A nanobody against a YbjN domain-containing protein

A phenylalanine on a strand of this YbjN domain-containing protein lay against two loops of the starting nanobody, CDR1 and CDR2. Other aromatic side chains and a largely hydrophobic helix face completed the site. All structures and outcomes described here were computed, and none was measured.

Target sequence: MEQFRTYFMFRGEDDQQIFSVRTFYDRSHQIDDKPQLLESVDDWNRRTLWPKVYTHTHDDGTVRLIGEAQMLIGMGVSLEHFVSSTVSWVRAAIEFDKWLVEQLGLEQEINEADKPEDDE

Starting nanobody: QVQLVESGGGLVQAGGSLRLSCTASGYTDNIVMMAWYRQAPGKERELVAAILSNIRPLYADSVKGRFTISRDNTKNTVSLQMDSLKPEDTAVYYCNAINLNKKEKELIEFWGQGTQVTVSS

Computed backbone of the complex, before any changes:
Amino acid sequence: MEQFRTYFMFRGEDDQQIFSVRTFYDRSHQIDDKPQLLESVDDWNRRTLWPKVYTHTHDDGTVRLIGEAQMLIGMGVSLEHFVSSTVSWVRAAIEFDKWLVEQLGLEQEINEADKPEDDE
Amino acid sequence: QVQLVESGGGLVQAGGSLRLSCTASGYTDNIVMMAWYRQAPGKERELVAAILSNIRPLYADSVKGRFTISRDNTKNTVSLQMDSLKPEDTAVYYCNAINLNKKEKELIEFWGQGTQVTVSS
Repeated sequence: MEQFRTYFMFRGEDDQQIFSVRTFYDRSHQIDDKPQLLESVDDWNRRTLWPKVYTHTHDDGTVRLIGEAQMLIGMGVSLEHFVSSTVSWVRAAIEFDKWLVEQLGLEQEINEADKPEDDE
Repeated sequence: QVQLVESGGGLVQAGGSLRLSCTASGYTDNIVMMAWYRQAPGKERELVAAILSNIRPLYADSVKGRFTISRDNTKNTVSLQMDSLKPEDTAVYYCNAINLNKKEKELIEFWGQGTQVTVSS
């Protein structure tokens, strides 16, 4: 089972261009657990800078989380600032997953099919 | 453990070209970024070019239009094509990779040993 996936994207145009790092957390939650999940997400958001986290409720009655961090880049940023910020946000996305597992008392679930093996 | 092996450095006249290559091996669960840095004598190491998954490559202003970074995901190889070389490009070039170990939930940064590029007048 893959725990989360992080995507990099440019959005907007010209002086309004934004760089986003978006993480989709693969863990599926039941709709009945959504109130507890929302309380945990709110606690995270009020205590941390990144990522902002929000819920997405699917038609099948499951809930998944999305984390996001963004930077306005339309007026220019140094490459070093850009890369440093991006790495920090990927680390923050990882820290949210670790925190949530502990917060909700969940066991870590790892896909056992192939360790390190696309080109691994 | 990730190992980075660099090749392609050397001596070249101004205006010439070189192609650097770097291959990542070992436990490469998910390489988030590969990059080239350089360090000239007496200067701090600087980021030259970076490639992240699923977006266009990024370049320092000093090399835009002259350098091209590319990545072969099937071989975990990054290359830096350096055209229109200038004496100011003389430096040790370092390959850098950032790997997400999903099992350990850590980002780990790896560096190559460096390869010398010397551009003569």

Numbering runs sequentially along each chain, without an antibody scheme. Every edit was in the nanobody, and each variant was compared with its parent, the best design up to that point.

1. Lysine 103 to histidine changed a CDR3 residue that had no stable contact with the target. The variant scored level with the parent, which was retained. His103 only grazed target Glu112, suggesting that this position contributed little with either side chain.

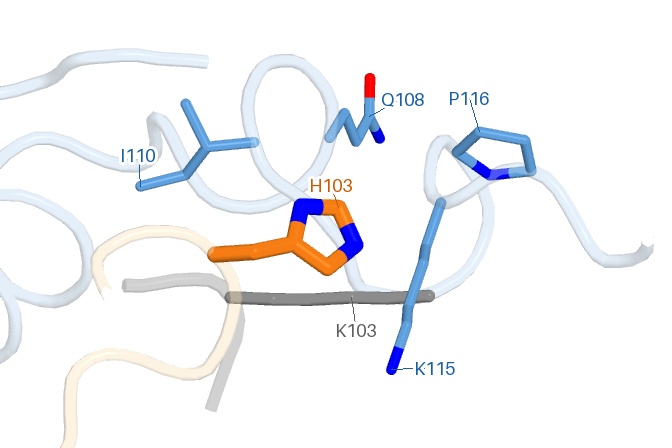
Lysine 103 to histidine near target Gln108, Ile110, Lys115 and Pro116, with the old side chain gray, the new one orange and target residues blue, as in all close-ups. Dashes in these pictures mark polar contacts in a single prediction; the discussion ignores those that don't recur across predictions.

2. Serine 53 to phenylalanine and tyrosine 59 to phenylalanine altered CDR2 residues that had brushed target Phe8 and Leu79, respectively. Computed binding held steady, and neither edit was kept. Phe53 lay against target Phe8, Thr86 and Val90, while Phe59 remained peripheral. The nanobody shifted, however, and its Leu52, Asn54 and Arg56 lost strand contacts, which may have cancelled the gain.

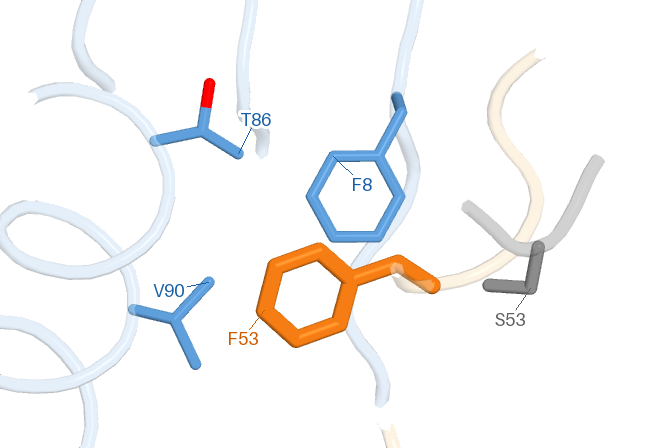
Serine 53 to phenylalanine, with target Phe8, Thr86 and Val90.

3. Aspartate 29 to isoleucine, in CDR1, came with leucine 58 to histidine, in CDR2. Asp29 had made no lasting contact, whereas Leu58 had rested on target Leu79 and Phe82. The variant underperformed in silico and was dropped. Ile29 stayed unengaged, His58 exchanged target Leu79 for Phe10, and nanobody Ile98 lost target Val87. With other contacts gained nearby, the cause was unclear.

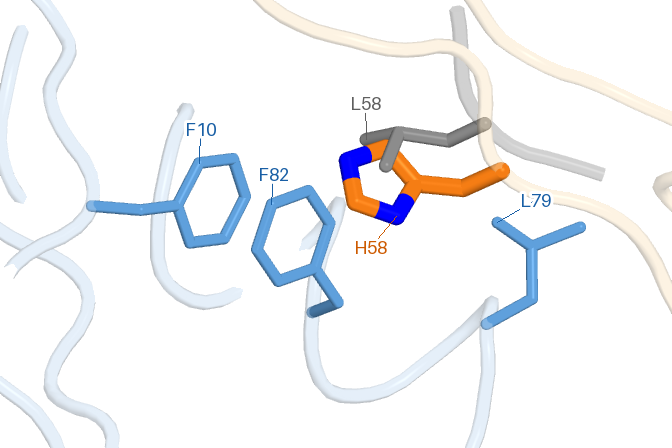
Leucine 58 to histidine, with target Phe10, Leu79 and Phe82.

4. Leucine 52 to serine and isoleucine 55 to tryptophan were combined in CDR2. Leu52 had contacted target Phe8 and Thr86, and Ile55 had sat among target Phe8, Phe10 and Phe19. Computed binding went down sharply. Ser52 kept only Phe8, Trp55 traded Phe19 for Phe82, and nanobody Asn54 lost its hydrogen bond to the Phe8 backbone. Either the small polar residue or the bulky ring could have spoiled the fit in this aromatic cluster.

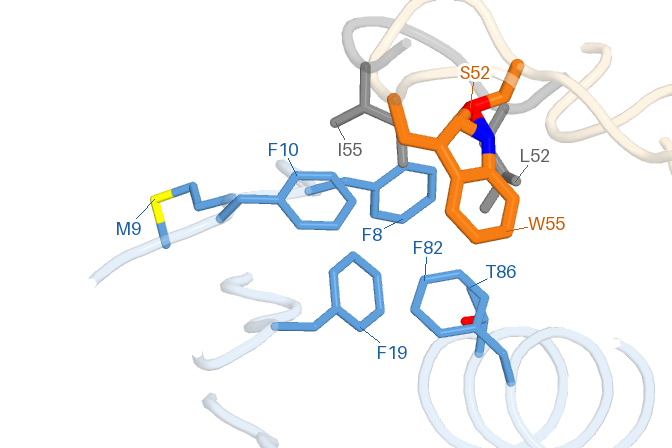
Leucine 52 to serine and isoleucine 55 to tryptophan, with target Phe8, Met9, Phe10, Phe19, Phe82 and Thr86.

5. Leucine 52 to isoleucine was paired with leucine 107 to lysine. Leu52 had touched target Phe8 and Thr86, while Leu107 in CDR3 had covered target Val90, Arg91 and Ile94. The variant scored far below the parent. The nanobody moved, Ile52 met target Phe8 and Phe82, and Lys107 found no stable partner. A positive charge plausibly suited neither the hydrophobic patch nor Arg91, although the edit at 52 may have shared the cost.

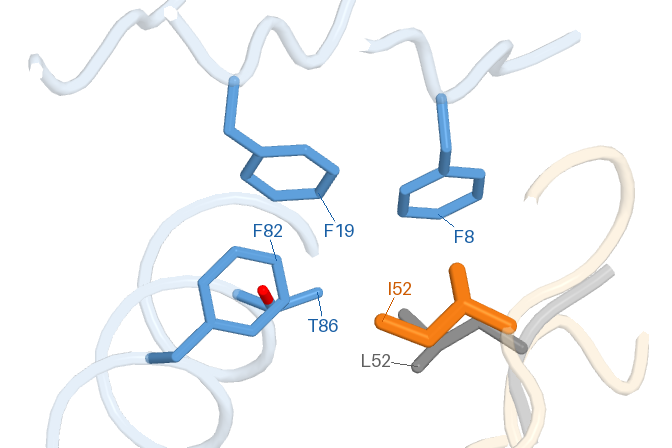
Leucine 52 to isoleucine, with target Phe8, Phe19, Phe82 and Thr86.

6. Leucine 52 to phenylalanine enlarged the same CDR2 residue, and lysine 105 to aspartate reversed a CDR3 charge. Lys105 had formed a salt bridge with target Asp97, close to the like-charged Arg27. In silico, the variant matched the parent without replacing it. Phe52 added target Val83 to its Phe8 and Thr86 contacts. Asp105 faced the like charge of Asp97 but preserved a backbone hydrogen bond and packing with target Lys98. Either the salt bridge mattered little or the ring compensated.

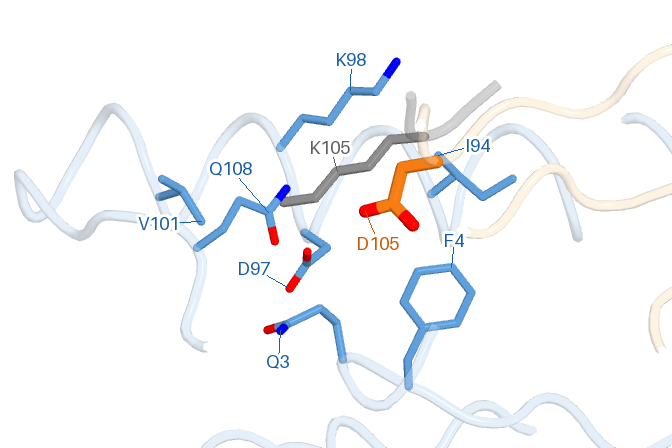
Lysine 105 to aspartate, with target Gln3, Phe4, Ile94, Asp97, Lys98, Val101 and Gln108.

7. Lysine 102 to valine replaced the CDR3 partner in a salt bridge with target Glu2. Computed binding was essentially unchanged, and the parent stayed. Val102 leaned on target Gln3 and Phe4, so modest packing apparently substituted for an ion pair at the chain's end.

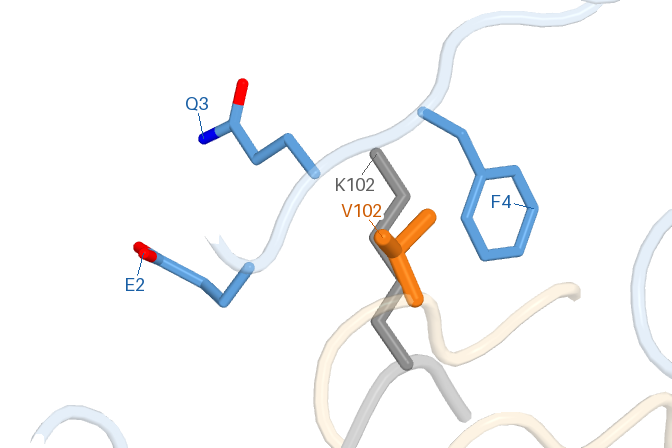
Lysine 102 to valine, with target Glu2, Gln3 and Phe4.

8. Leucine 58 to glutamine accompanied leucine 100 to isoleucine. Leu58 had contacted target Leu79 and Phe82, and Leu100 in CDR3 had spanned target Phe4 and Ile94. This variant outperformed the parent in silico, and both edits were carried forward. Gln58 kept only Phe82, while Ile100 added target Val90 to the leucine's contacts. Nanobody Arg56 gained a hydrogen bond to target Gln17, and Lys105 lost its backbone bond. Fuller hydrophobic packing at 100 was a plausible reason, but neither edit was tested alone.

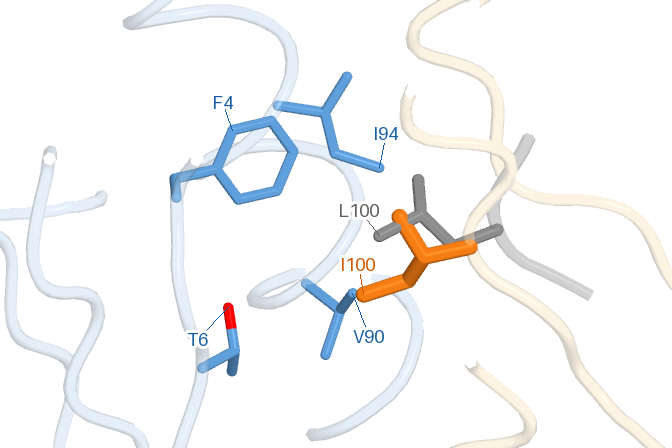
Leucine 100 to isoleucine, with target Phe4, Thr6, Val90 and Ile94.

9. Leucine 52 to serine and serine 53 to glycine shortened adjacent CDR2 residues. The leucine had lain against target Phe8 and Thr86, and the serine had skimmed Phe8. The result scored well below the new parent. Both replacements made only faint contact with Phe8, and added CDR1 contacts on the helix did not compensate. This second large loss involving Ser52 suggested a need for hydrophobic bulk there, though glycine may also have loosened the loop.

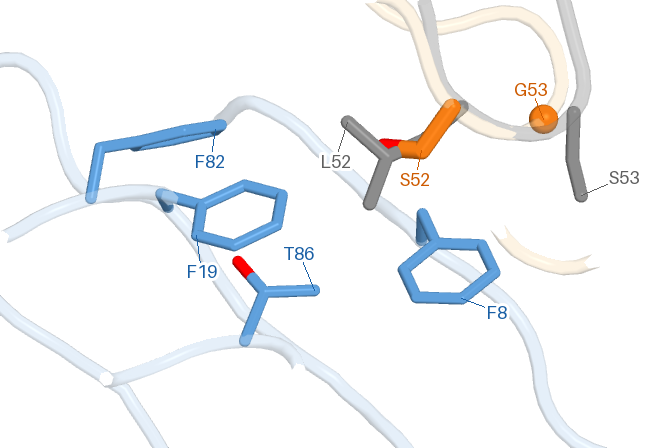
Leucine 52 to serine and serine 53 to glycine, with target Phe8, Phe19, Phe82 and Thr86.

10. Arginine 56 to proline was joined by glutamine 58 to asparagine. Arg56 had lain along target Phe10 and bonded to Gln17, while Gln58 had touched target Phe82. Computed binding went down, and the pair was discarded. Both ring contacts survived, but proline could not donate the hydrogen bond. That was the visible loss, though it did not establish the cause.

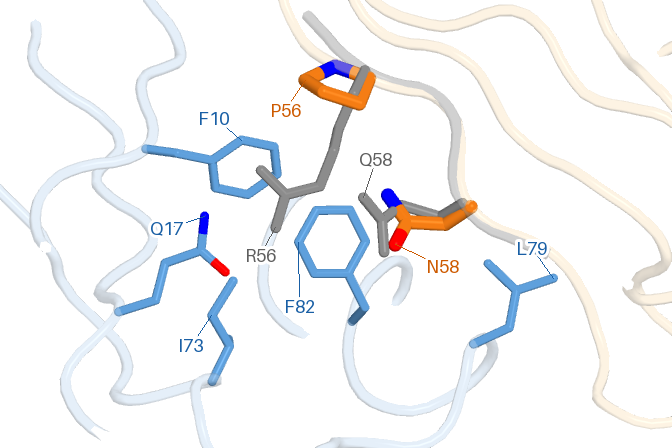
Arginine 56 to proline and glutamine 58 to asparagine, with target Phe10, Gln17, Ile73, Leu79 and Phe82.

11. Tyrosine 59 to glutamate and leucine 107 to tryptophan changed one residue at the fringe of target Leu79 and another against target Arg91 and Ile94. The variant underperformed badly in silico. Glu59 stayed marginal, Trp107 swapped Ile94 for target Val87, and nanobody Arg56 lost its bond to Gln17. The indole may have been too large for the leucine's place, but the new charge at 59 could not be excluded.

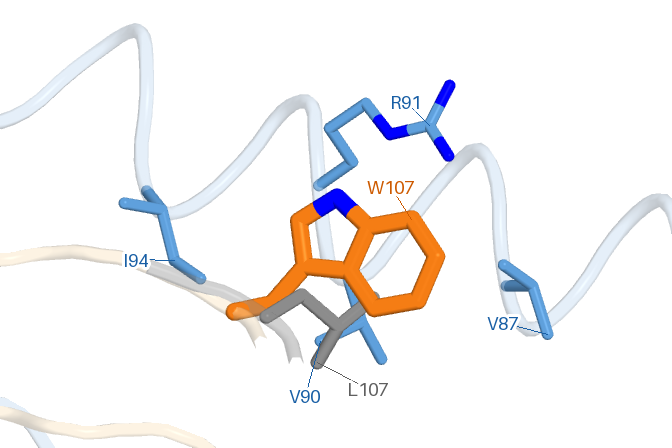
Leucine 107 to tryptophan, with target Val87, Val90, Arg91 and Ile94.

12. Arginine 56 to proline returned, now with glutamine 58 to glycine, altering the residues that met target Phe10, Gln17 and Phe82. The variant scored on a par with the parent and was not adopted. Pro56 held Phe10, and Gly58 merely brushed target Leu79. The Gln17 bond thus seemed dispensable. Comparison with variant 10 implicated Asn58 in that decline, for reasons the contacts did not reveal.

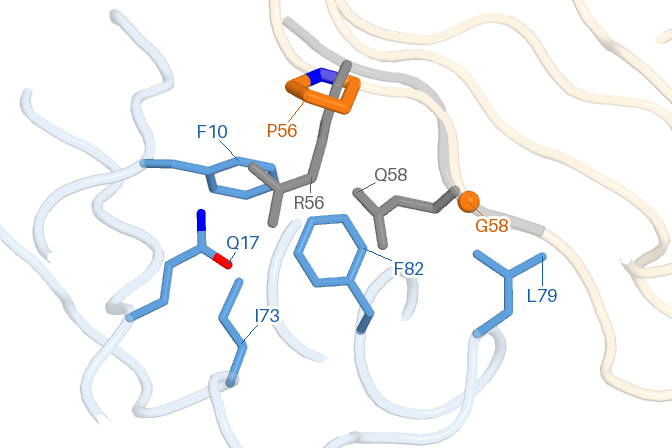
Arginine 56 to proline and glutamine 58 to glycine, with target Phe10, Gln17, Ile73, Leu79 and Phe82.

13. Glutamine 58 to tryptophan enlarged the residue beside target Phe82. Computed binding went neither up nor down appreciably, so glutamine remained. Trp58 reached target Ile73 and Val77 as well as Phe82, while contact with target Phe19 passed from nanobody Ile55 to Leu52. There was evidently room for a ring, but covering more surface brought no predicted benefit.

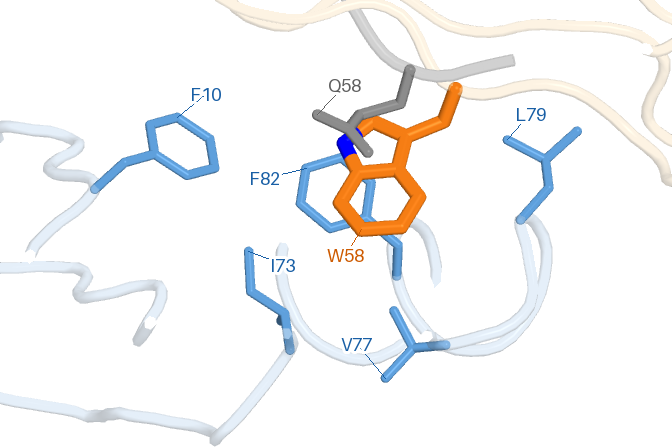
Glutamine 58 to tryptophan, with target Phe10, Ile73, Val77, Leu79 and Phe82.

14. Arginine 56 to serine trimmed the side chain that had engaged target Phe10 and Gln17. The variant performed much like the parent in silico, and arginine was kept. Ser56 lost the hydrogen bond and scarcely reached Phe10, implying that neither interaction carried much weight.

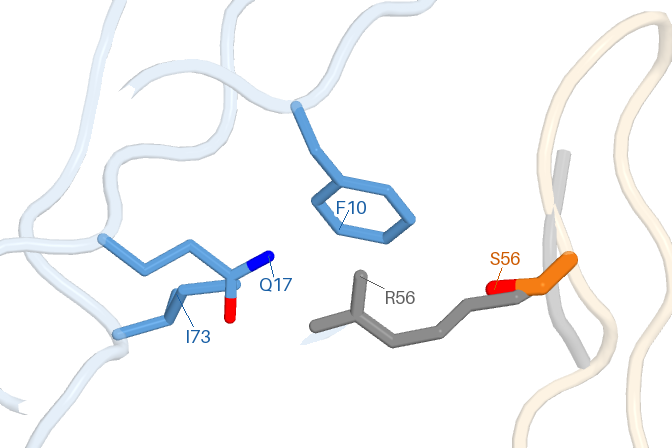
Arginine 56 to serine, with target Phe10, Gln17 and Ile73.

15. Isoleucine 98 to tyrosine changed a CDR3 residue resting on target Val87. The variant scored above the parent and succeeded it. Tyr98 retained Val87, while nanobody Leu107 gave up target Ile94 and gained a backbone hydrogen bond to target Arg91. The tyrosine alone was responsible, perhaps because its ring reseated the loop on the helix.

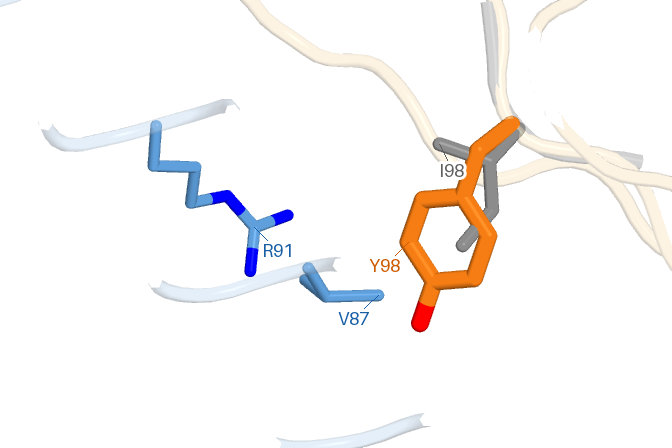
Isoleucine 98 to tyrosine, with target Val87 and Arg91.

16. Leucine 107 to glutamate replaced a residue that now contacted target Val87, Val90 and Arg91, with its backbone bonded to the arginine. Computed binding went down steeply. Glu107 formed a salt bridge with Arg91 but lost the packing and the backbone bond. Charge complementarity apparently could not replace a fitted hydrophobic side chain, consistent with the losses in the lysine and tryptophan variants.

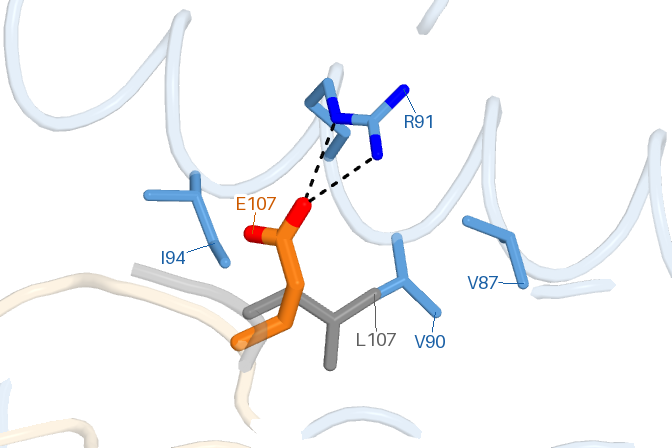
Leucine 107 to glutamate, with target Val87, Val90, Arg91 and Ile94.

The best design was variant 15, which carried leucine 58 to glutamine, isoleucine 98 to tyrosine and leucine 100 to isoleucine. It scored far above the starting nanobody, and its interface was predicted with confidence.

Final nanobody: QVQLVESGGGLVQAGGSLRLSCTASGYTDNIVMMAWYRQAPGKERELVAAILSNIRPQYADSVKGRFTISRDNTKNTVSLQMDSLKPEDTAVYYCNAYNINKKEKELIEFWGQGTQVTVSS

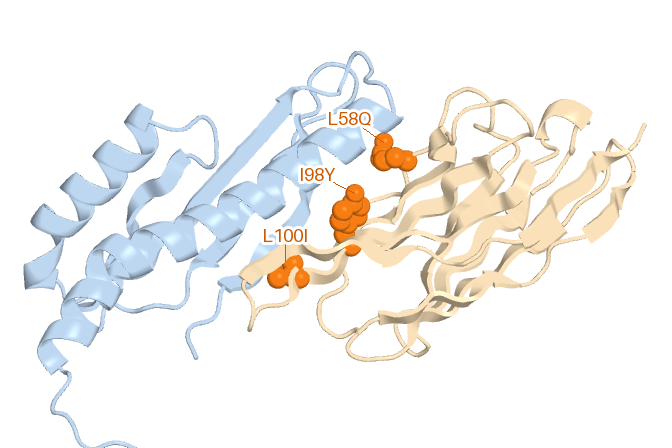
The final complex, with the target pale blue, the nanobody pale orange and side chains that differ from the start as orange spheres.

The predictions favored hydrophobic coverage of two neighboring target surfaces. On the strands, nanobody Val32, Leu52 and Ile55 surrounded target Phe8, with Ile55 extending to Phe10 and Phe19. Position 52 appeared to need a substantial nonpolar side chain, leucine or possibly phenylalanine. On the helix, the preferred set was Tyr98 against target Val87, Ile100 against Phe4, Val90 and Ile94, and Leu107 against Val87, Val90 and Arg91. Nanobody Met33 and Leu47 covered target Val83 but were never varied.

Nanobody positions 56, 102 and 103 tolerated change, and 58 accepted some very different residues, though variants with histidine or asparagine there fell back. The predictions argued most directly against glutamate at 107 and, through paired edits, against lysine or tryptophan at 107, serine at 52 and possibly tryptophan at 55. Overall, they favored well-fitted hydrophobic side chains over extra contact area or salt bridges.